Questions and answers on a nanobody for a glyoxalase-fold protein

How does a small binder hold a surface that is greasy in the middle and charged around the rim? The target is a Glyoxalase/Bleomycin resistance protein/Dioxygenase superfamily protein from Oxalobacteraceae, and the sequence shown may be only one domain of it. Oily side chains want shape-filling, nonpolar partners, while acids and bases nearby want opposite charges and punish the wrong ones. The binder is a nanobody, which meets the target with three loops, CDR1 to CDR3.

Target sequence: MHAWLKPAIPKLASLNIERSVVFFEHLGFERVLVEPTVAMVSRGPVDIHFWLTSDASVPRATGCRVNVDDIEALYQEYLALDVVHPDDLLGDKAWGKREFSILDIDGNVLTFAAAIPAAA
Starting binder sequence: QVQLVESGGGLVQAGGTLKLSCAASGSTPFIYKSAWYRQAPGKQRELVASIFVNGITNYADSVKGRFTISKDNAENTLYLRMNSLKPEDTAVYYCKAGTFDVEGPVDYWGQGTQVTVSS

Predicted starting complex, target first:
């Protein structure tokens, strides 16, 4: 029997490590480790790592998905920060999830997803 | 301390074109999102267009297809090209630079430039 996998930890590209950490602190994450070329932040059970690049095209092409229990509350929190992706507002998607996306400080896309509640 | 200065406003006939500029000077922090807002007399300030650090743009429905937001990172300048202007576009236009500081989100605003569109 093989070992069971635990949830993945996304690695996002950053043009400036401290700036990415500060941005995610405003998203409700806490810094876990901050080094000149890497960092780790967490919010509840979600860990995110950053790695330094000088190529601005890299963070613009990367991102991750994060499962959320109370997606409506999170949406209001991030809408108030003016970070919601204008082409992916909160909504029910064709693949059966309720989702929205944000852009981080360097252009990484984070998509937050939850189950659509069953109809009454 | 960043300072934003708008220019390019003025009086123009309906159907005309204007290009607004917003120059940033001083110690400019990293800008996450740039935007143009406008405020007509007796109305609330409203978003016209925005551009994110990765180049993604957003437009108010009333200006889609007529206005274009762009930026020149080398010149640290934000632009708004306004085509097919209507009297309803008459307003003071403000540029905004959105940043994130250790203490929180920080927005910087210009002083505004008047655009008047005559019938």
């Amino acid at each position: 029997m093989h070992a069971w996998l635990k949830p993945a930890i996304p690695k996002l590209a950053s043009l400036n490590i401290e700036r990415s950490v500060v941005f995610f602190e405003h998203l409700g994450f806490e810094r876990v480790l901050v080094e000149p070329t890497v960092a780790m932040v967490s919010r509840g059970p979600v860990d995110i790592h950053f790695w330094l690049t000088s190529d601005a095209s890299v963070p613009r092409a990367t991102g991750c998905r994060v499962n959320v229990d109370d997606i409506e509350a999170l949406y209001q929190e991030y809408l108030a920060l003016d970070v919601v992706h204008p082409d992916d507002l909160l909504g029910d998607k064709a693949w059966g999830k309720r989702e929205f996306s944000i852009l981080d400080i360097d252009g990484n896309v984070l998509t937050f997803a939850a189950a659509i509640p069953a109809a009454a | 301390q960043v300072q934003l200065v708008e220019s390019g406003g003025g009086l123009v006939q309906a159907g005309g074109t204007l290009k607004l500029s917003c120059a940033a000077s001083g110690s400019t922090p990293f800008i996450y999102k740039s935007a143009w807002y406008r405020q007509a007399p007796g109305k609330q300030r409203e978003l016209v267009a925005s551009i994110f650090v990765n180049g993604i743009t957003n437009y108010a429905d009333s200006v889609k297809g007529r206005f274009t937001i762009s930026k020149d990172n080398a010149e640290n300048t934000l632009y708004l090209r306004m085509n097919s202007l209507k009297p309803e576009d008459t307003a003071v236009y403000y540029c905004k630079a959105g940043t994130f500081d250790v203490e929180g989100p920080v927005d910087y605003w210009g002083q505004g430039t008047q655009v008047t569109v005559s019938s």

Residues are numbered sequentially along each chain. On the target, Phe23, Val83, Leu103 and Ile105 supply much of the greasy surface; Glu18, Arg19, Arg60 and Asp82 supply charge. Nothing here is measured in a lab: the structures are computed, and each effect is called from how a structure prediction model rates the interface. The reference is the best design so far, and each mutant is compared with it.

Problem: Could you tell me whether Asp101→Tyr with Gly104→Ala, both in CDR3, improves the binder's predicted affinity? In the starting design, Asp101 makes a backbone hydrogen bond to the target's His26, and Gly104 only grazes that residue.

Solution: No, predicted affinity drops, and the reference stays. Tyr101 keeps the backbone bond, Ala104 still just grazes His26, and the binder's Pro105 now touches it too. These contacts don't explain the loss.

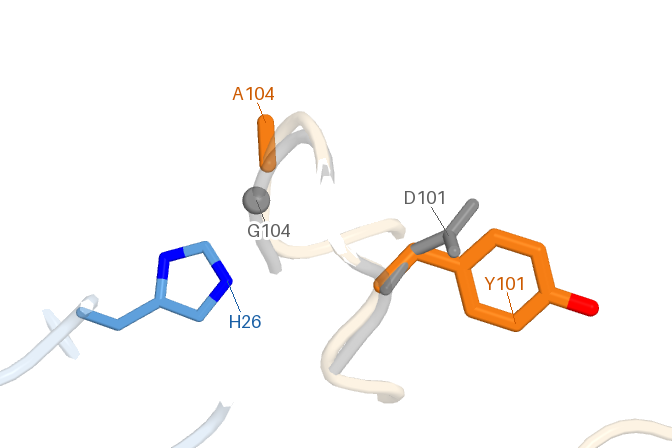
Close-up of Asp101→Tyr and Gly104→Ala beside the target's His26, with old side chains gray, new ones orange and the target blue. Only one of the repeated predictions is pictured each time, with dashes for its possible hydrogen bonds; the text counts only contacts that most of the models share.

Problem: True or false: with Pro29→Asp in CDR1 and Asn54→Ser in CDR2, the binder is predicted to bind less well than the reference. Pro29 has no steady target contact; Asn54 lies against the target's Arg60, Leu103 and Gly107.

Solution: False; it is predicted to bind about as well, and the reference stays. Ser54 now touches only Arg60 but adds a backbone hydrogen bond to it, while Asp29 just reaches Arg19. Perhaps the new bond offsets the contact lost by a smaller side chain.

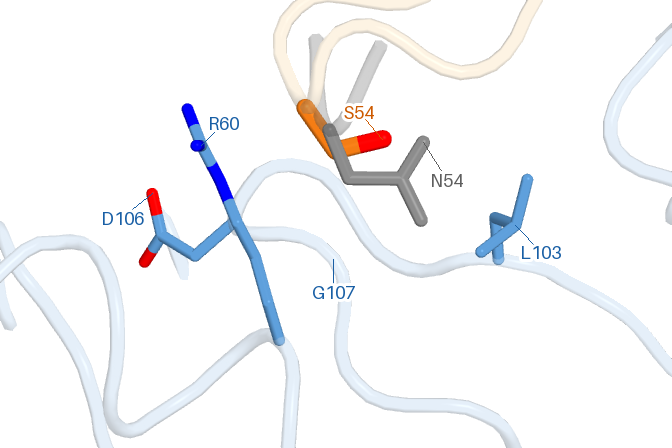
Close-up of Asn54→Ser, with the target's Arg60, Leu103, Asp106 and Gly107 drawn.

Problem: Would you keep the Val53→Ser mutant or drop it? Val53, in CDR2, makes a backbone hydrogen bond to the target's Arg60 and rests against Asp106.

Solution: Keep it; binding is predicted to improve, and Ser53 joins the reference. Its side chain now hydrogen-bonds to the backbone of Ile105, replacing both old contacts. A likely reason is polarity: serine's hydroxyl can bond to exposed backbone, which valine's side chain cannot.

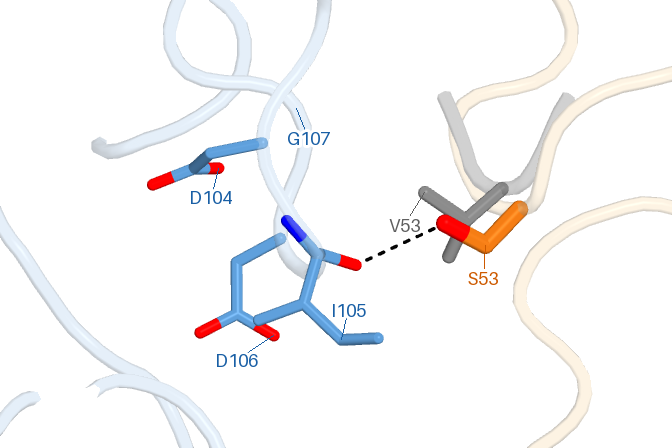
Close-up of Val53→Ser, with the target's Asp104, Ile105, Asp106 and Gly107 drawn.

Problem: What is the predicted effect of Lys33→Arg on binding? Lys33, in CDR1, lies against the target's Asp82 and forms a salt bridge with it.

Solution: Negative. The reference keeps Lys33. Arg33 holds the same contact and salt bridge, and the binder's Lys96 gains a salt bridge to Asp82 as well. The contact list gives no cause; arginine's bulkier head may simply fit less well.

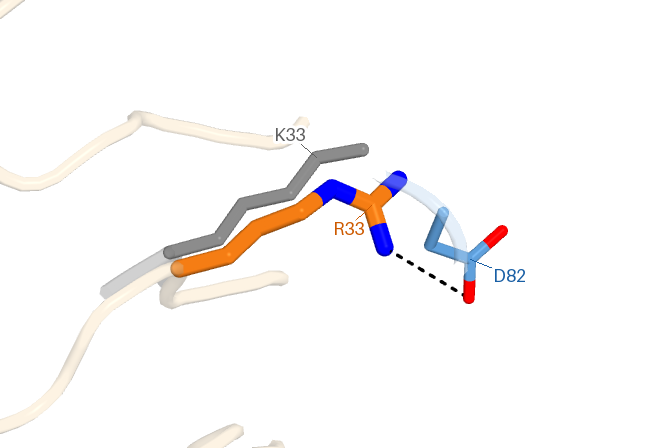
Close-up of Lys33→Arg, with the target's Asp82 drawn.

Problem: Do Phe30→Tyr in CDR1 and Phe100→Ala in CDR3 together raise the predicted affinity? Phe30 lies against the target's Arg19 and Ile105, and Phe100 against Phe23, His26 and Val83.

Solution: No, predicted affinity falls sharply, and both swaps are dropped. The model gives no binding pose that can be trusted, so new contacts can't be read. Alanine probably leaves much of Phe100's space empty, but the pair doesn't show how much each swap costs.

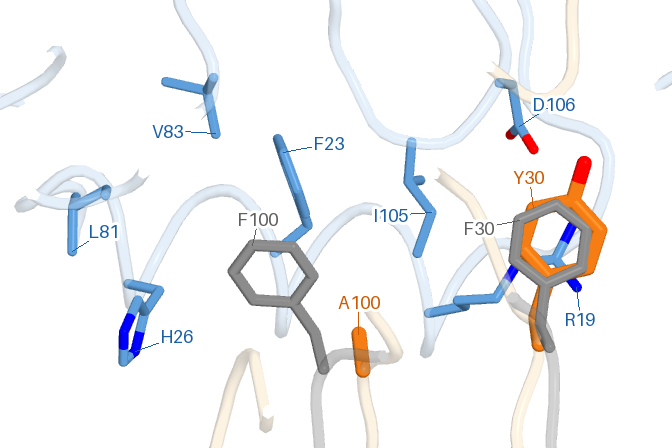
Close-up of Phe30→Tyr and Phe100→Ala, with the target's Arg19, Phe23, His26, Leu81, Val83, Ile105 and Asp106 drawn.

Problem: True or false: with Phe100→Leu alone, the binder is predicted to bind less well than the reference. The old ring touches the target's Phe23, His26 and Val83.

Solution: True, and by a wide margin; Phe100 stays. Again the predicted arrangement is too uncertain to read. Leucine is oily too, so greasiness alone seems not to be enough; the size and flatness of the aromatic ring probably matter.

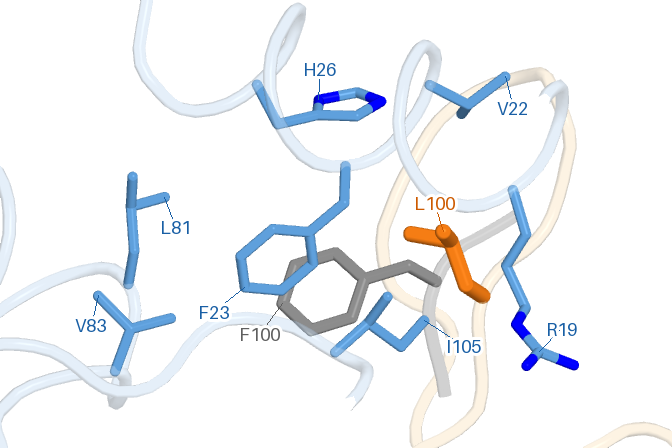
Close-up of Phe100→Leu, with the target's Arg19, Val22, Phe23, His26, Leu81, Val83 and Ile105 drawn.

Problem: Keep or drop Val106→His? Val106 sits in CDR3 but has no steady contact with the target.

Solution: Drop it; predicted binding suffers. His106 makes no steady target contact either, so the interface doesn't account for the result. An effect within the binder itself is possible, but nothing here shows one.

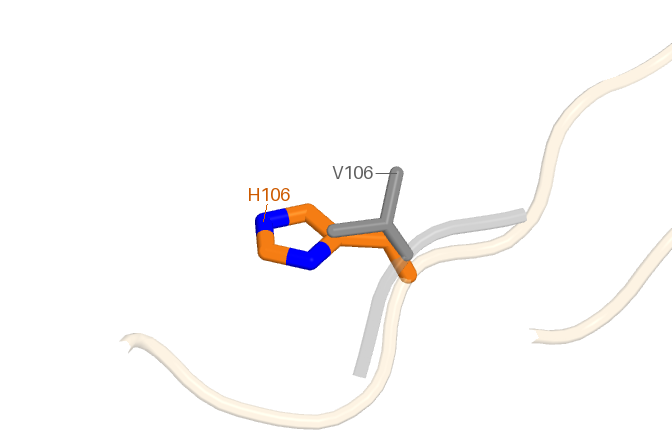
Close-up of Val106→His, where no target residue is close enough to be drawn.

Problem: What does Lys33→His do to predicted binding? Lys33 still has its contact and salt bridge with the target's Asp82.

Solution: Harm, and a lot of it; the reference is unchanged. No dependable pose emerges. Histidine is mostly uncharged at neutral pH, so it is probably a poorer partner for an acid than lysine.

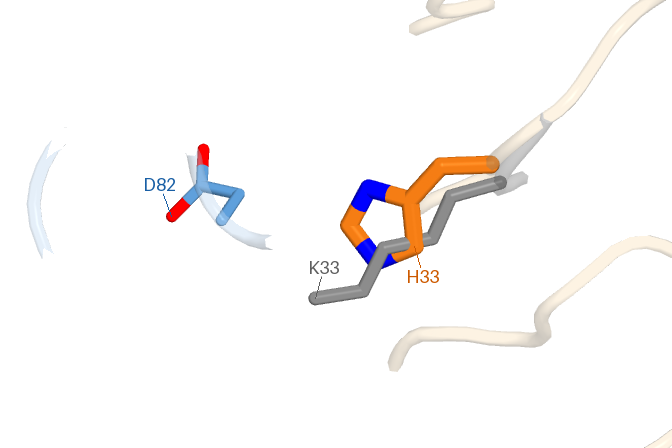
Close-up of Lys33→His, with the target's Asp82 drawn.

Problem: Does a mutant with Phe52→Val in CDR2 and Phe100→Tyr in CDR3 gain predicted affinity? Phe52 touches the target's Pro86 and Leu103; Phe100 touches Phe23, His26 and Val83.

Solution: No, the predicted affinity drops heavily, and both phenylalanines stay. The model is unsure of the whole pose. Valine is smaller and tyrosine adds a polar hydroxyl, so either could disturb a greasy contact, but the pair leaves the blame open.

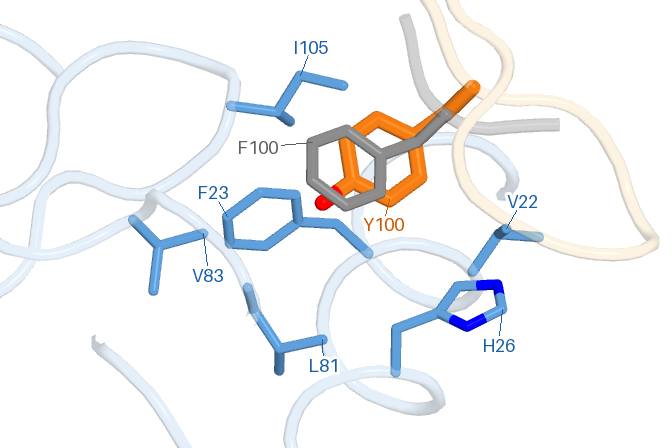
Close-up of Phe100→Tyr, with the target's Val22, Phe23, His26, Leu81, Val83 and Ile105 drawn.

Problem: True or false: Tyr32→Val leaves the binder predicted to bind worse than the reference. Tyr32, in CDR1, touches the target's Phe23, Val83 and Ile105, and its side chain hydrogen-bonds to the backbone of Leu103.

Solution: True, it is predicted to bind far worse, and Tyr32 remains. No reliable pose is left to inspect. Valine has neither the ring nor the hydroxyl, so it probably gives up both the broad contact and the hydrogen bond.

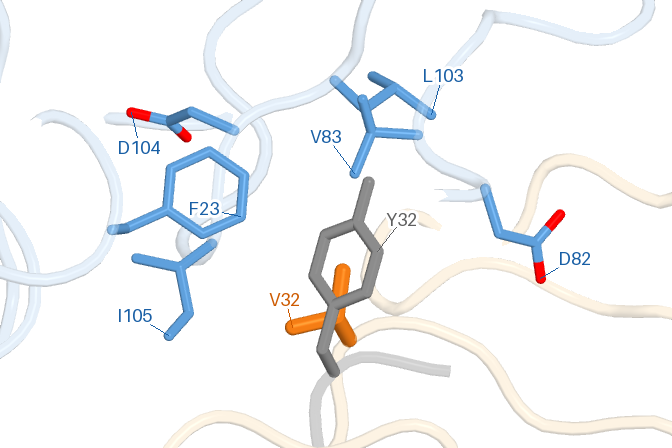
Close-up of Tyr32→Val, with the target's Phe23, Asp82, Val83, Leu103, Asp104 and Ile105 drawn.

Problem: Would you keep Gly98→Leu? Gly98, in CDR3, has no side chain and no steady contact with the target.

Solution: Keep it; predicted binding improves, and Leu98 joins Ser53 in the reference. Leu98 now rests against the target's Asp82. Nearby, the binder's Lys96 gains a salt bridge to Asp82, Lys33 a side-chain hydrogen bond to its backbone, and Tyr32 one to the backbone of Val83. The added bulk probably fills space beside Asp82.

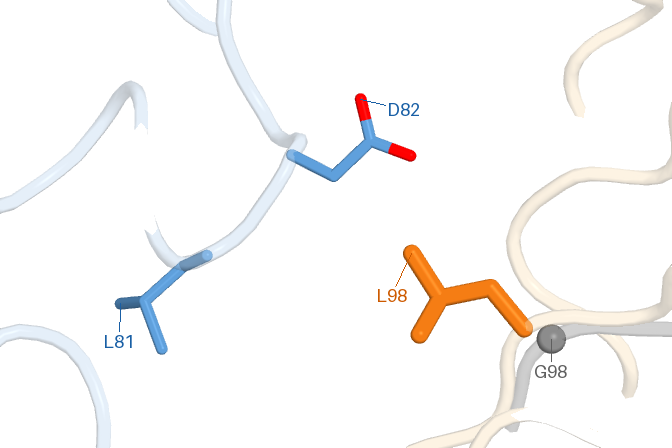
Close-up of Gly98→Leu, with the target's Leu81 and Asp82 drawn.

Problem: What is the predicted effect of Phe30→Ile? Phe30 lies against the target's Arg19 and Ile105.

Solution: Negative, strongly so; Phe30 stays. Ile30 still touches Arg19 but loses Ile105. Isoleucine is just as oily but lacks the flat ring, which probably helps Phe30 span both residues.

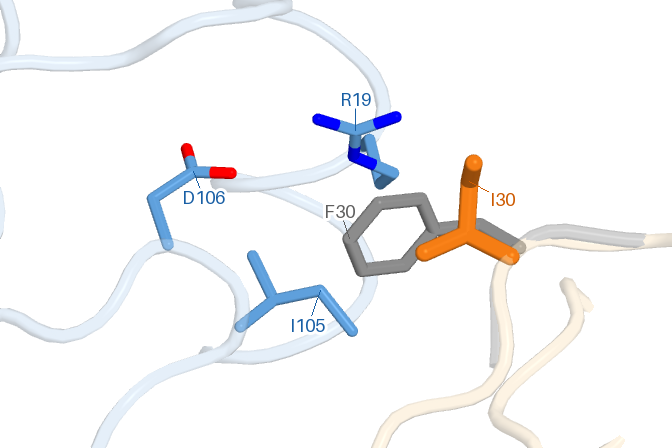
Close-up of Phe30→Ile, with the target's Arg19, Ile105 and Asp106 drawn.

Problem: Is predicted affinity improved by Asn54→Ser in CDR2 with Val102→Arg in CDR3? Asn54 touches the target's Arg60 and Gly107; Val102 only brushes Val22 and His26.

Solution: Yes, predicted affinity improves, and both swaps enter the reference. Ser54 touches Arg60 and adds a backbone hydrogen bond to it. Arg102 forms a salt bridge with Glu18, though it also sits near the like-charged Arg31. The opposite charges probably help, but the two swaps are not separated.

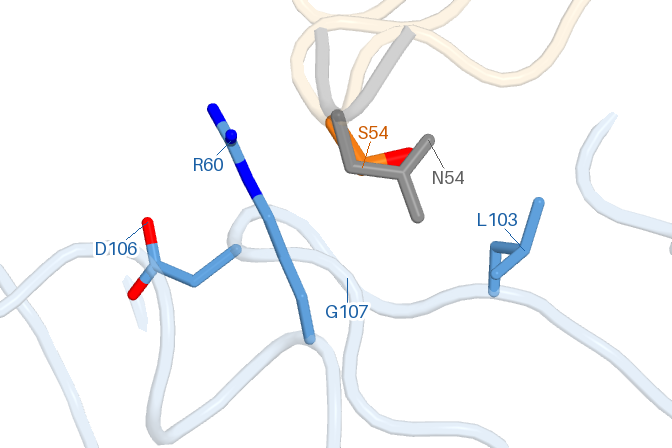
Close-up of Asn54→Ser, with the target's Arg60, Leu103, Asp106 and Gly107 drawn.

Problem: True or false: with Lys33→His and Arg102→Trp, the binder is predicted to lose ground to the reference. Lys33 has a salt bridge to the target's Asp82 and a side-chain hydrogen bond to its backbone; Arg102 has its salt bridge to Glu18, with Arg31 close by.

Solution: True, it is predicted to bind much less well, and neither swap is kept. His33 hardly meets Asp82, and Trp102 only grazes Val22. Ser54 also loses its contacts with Arg60. Both swaps remove positive charge facing an acid, a probable cause, though their shares are unknown.

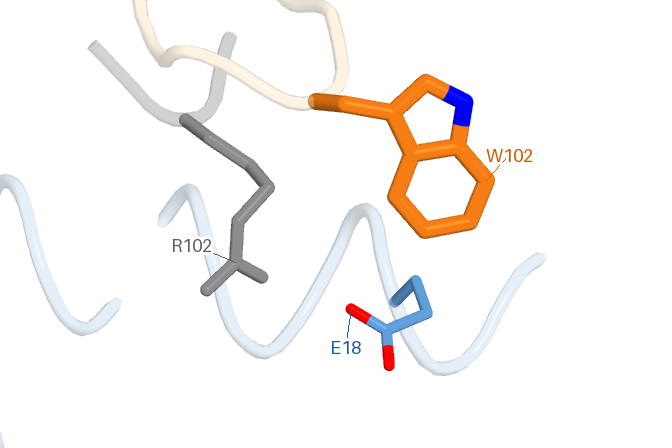
Close-up of Arg102→Trp, the old binder laid onto the new pose, with the target's Glu18 drawn.

Problem: Keep or drop the mutant with Phe30→Gln in CDR1 and Asp101→Ser in CDR3? Phe30 touches the target's Arg19 and Ile105, and Asp101 makes its backbone hydrogen bond to His26.

Solution: Drop it; binding is predicted to weaken. Gln30 barely meets Ile105, while Ser101 keeps the backbone bond. Pro29 gains a backbone hydrogen bond to Arg19, but Ser54 no longer rests against Arg60. Polar glutamine is probably a poor match for oily Ile105, though the swaps came together.

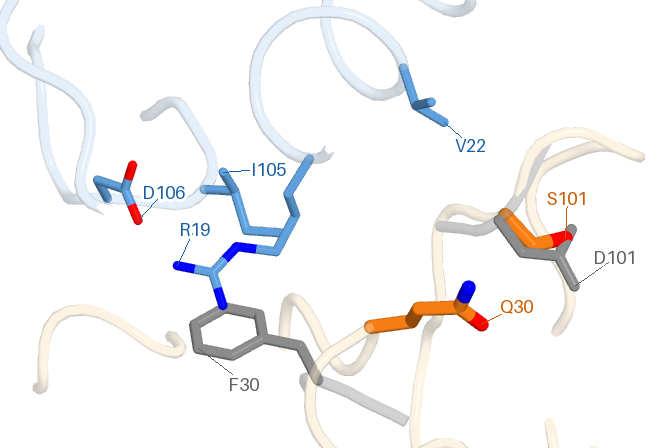
Close-up of Phe30→Gln and Asp101→Ser, with the target's Arg19, Val22, Ile105 and Asp106 drawn.

Problem: How do Lys33→Arg and Arg102→Glu together affect predicted binding? Lys33 pairs with the target's Asp82 by salt bridge and backbone-directed hydrogen bond; Arg102 pairs with Glu18 near Arg31.

Solution: Negatively, so the reference holds. Arg33 keeps the salt bridge but loses the hydrogen bond. Glu102 now sits near Glu18, acid beside acid, and that repulsion probably contributes. The pair can't say how much.

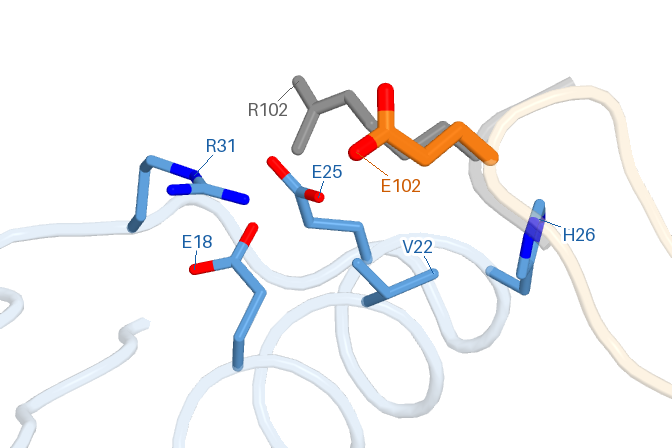
Close-up of Arg102→Glu, with the target's Glu18, Val22, Glu25, His26 and Arg31 drawn.

Problem: Does Tyr32→Trp with Gly104→Gln improve the predicted affinity? Tyr32 touches the target's Phe23, Val83, Asp104 and Ile105, and its side chain hydrogen-bonds to the backbones of Val83 and Leu103. Gly104 just grazes His26.

Solution: No, predicted affinity drops far. Trp32 touches the same residues plus Leu103, but its hydrogen bond now goes to the backbone of Asp104. Gln104 has no steady contact, and the backbone bonds from Ser54 to Arg60 and Asp101 to His26 vanish. Tryptophan's larger ring may shift the fit, but the glutamine could share the blame.

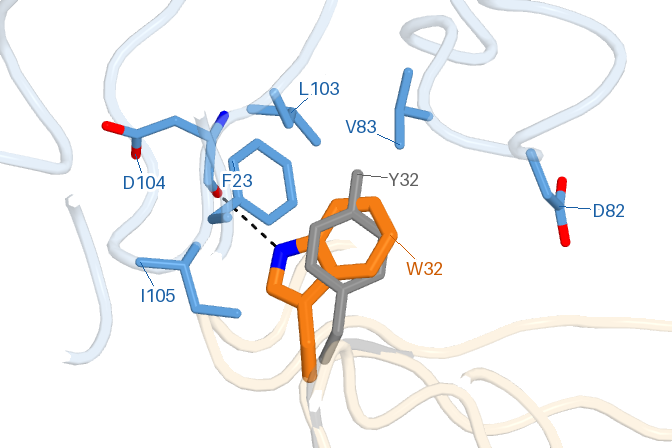
Close-up of Tyr32→Trp, with the target's Phe23, Asp82, Val83, Leu103, Asp104 and Ile105 drawn.

Problem: True or false: Tyr32→Ile with Arg102→Met is predicted to bind less well than the reference. Tyr32 has its broad contact and two backbone-directed hydrogen bonds; Arg102 has its salt bridge to the target's Glu18.

Solution: True, by a large margin, and the reference is unchanged. Ile32 touches only Phe23 and Ile105, with no hydrogen bond. Met102 rests against Val22 but can't pair with Glu18. Lost polar and charged partners probably matter, in unknown proportion.

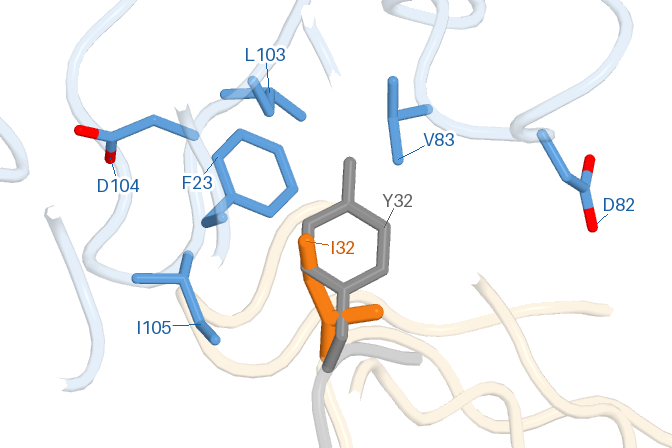
Close-up of Tyr32→Ile, with the target's Phe23, Asp82, Val83, Leu103, Asp104 and Ile105 drawn.

Problem: Would you keep Lys33→Trp or drop it? Lys33 holds the target's Asp82 by a salt bridge and a side-chain hydrogen bond to its backbone.

Solution: Drop it; predicted binding suffers badly. Trp33 keeps a hydrogen bond to Asp82's backbone and lies against the residue, but the salt bridge is gone. So are Lys96's salt bridge and Leu98's contact there. An uncharged, bulky ring probably can't replace lysine beside this acid.

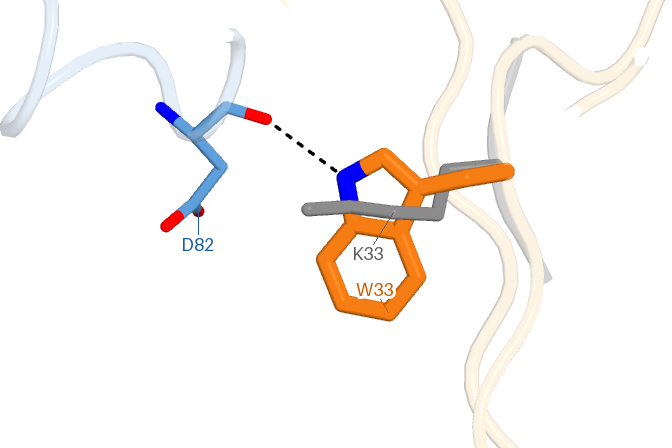
Close-up of Lys33→Trp, with the target's Asp82 drawn.

The overall best is therefore the reference carrying Val53→Ser, Asn54→Ser, Gly98→Leu and Val102→Arg, predicted to bind far better than the starting design.

Final binder sequence: QVQLVESGGGLVQAGGTLKLSCAASGSTPFIYKSAWYRQAPGKQRELVASIFSSGITNYADSVKGRFTISKDNAENTLYLRMNSLKPEDTAVYYCKALTFDREGPVDYWGQGTQVTVSS

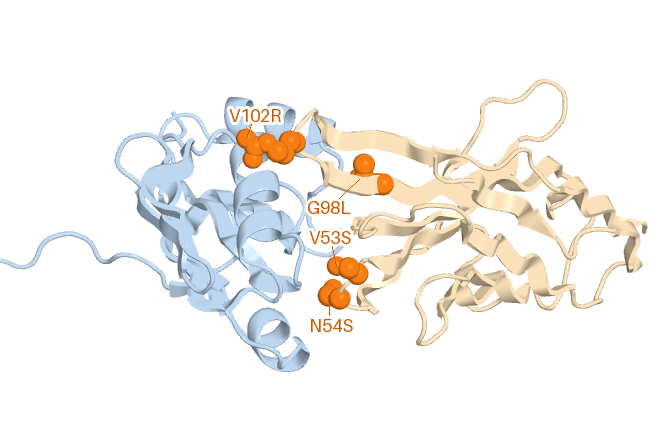
The whole final complex, with the target pale blue, the binder pale orange, and the side chains that differ from the start shown as orange spheres.

What does this target want from a binder? For the greasy centre, the predictions favor aromatic rings: Phe30 against Arg19 and Ile105, Tyr32 across Phe23, Val83 and Ile105, and Phe100 against Phe23, His26 and Val83. Swapping any of these alone for a smaller, nonpolar side chain is predicted to cost a great deal. At position 32 the hydroxyl probably matters too, since it can reach backbone. Phe52 looks useful against Pro86 and Leu103, but it is tested only alongside a change at 100.

Beside Asp82, the predictions favor lysine at 33: histidine and tryptophan do far worse, and even arginine falls short. Leucine at 98 helps nearby. Facing Glu18, a positive charge at 102 looks sensible and an acid looks unwise, though position 102 never changes alone. In CDR2, serine at 53 is favored for reaching the backbone of Ile105; serine at 54 is tolerated and may help at Arg60. At 101 the contact comes from the backbone, yet both mutants that change this residue, each with a second swap, are predicted to be worse. Histidine at 106 is best avoided too, even though the contacts don't say why.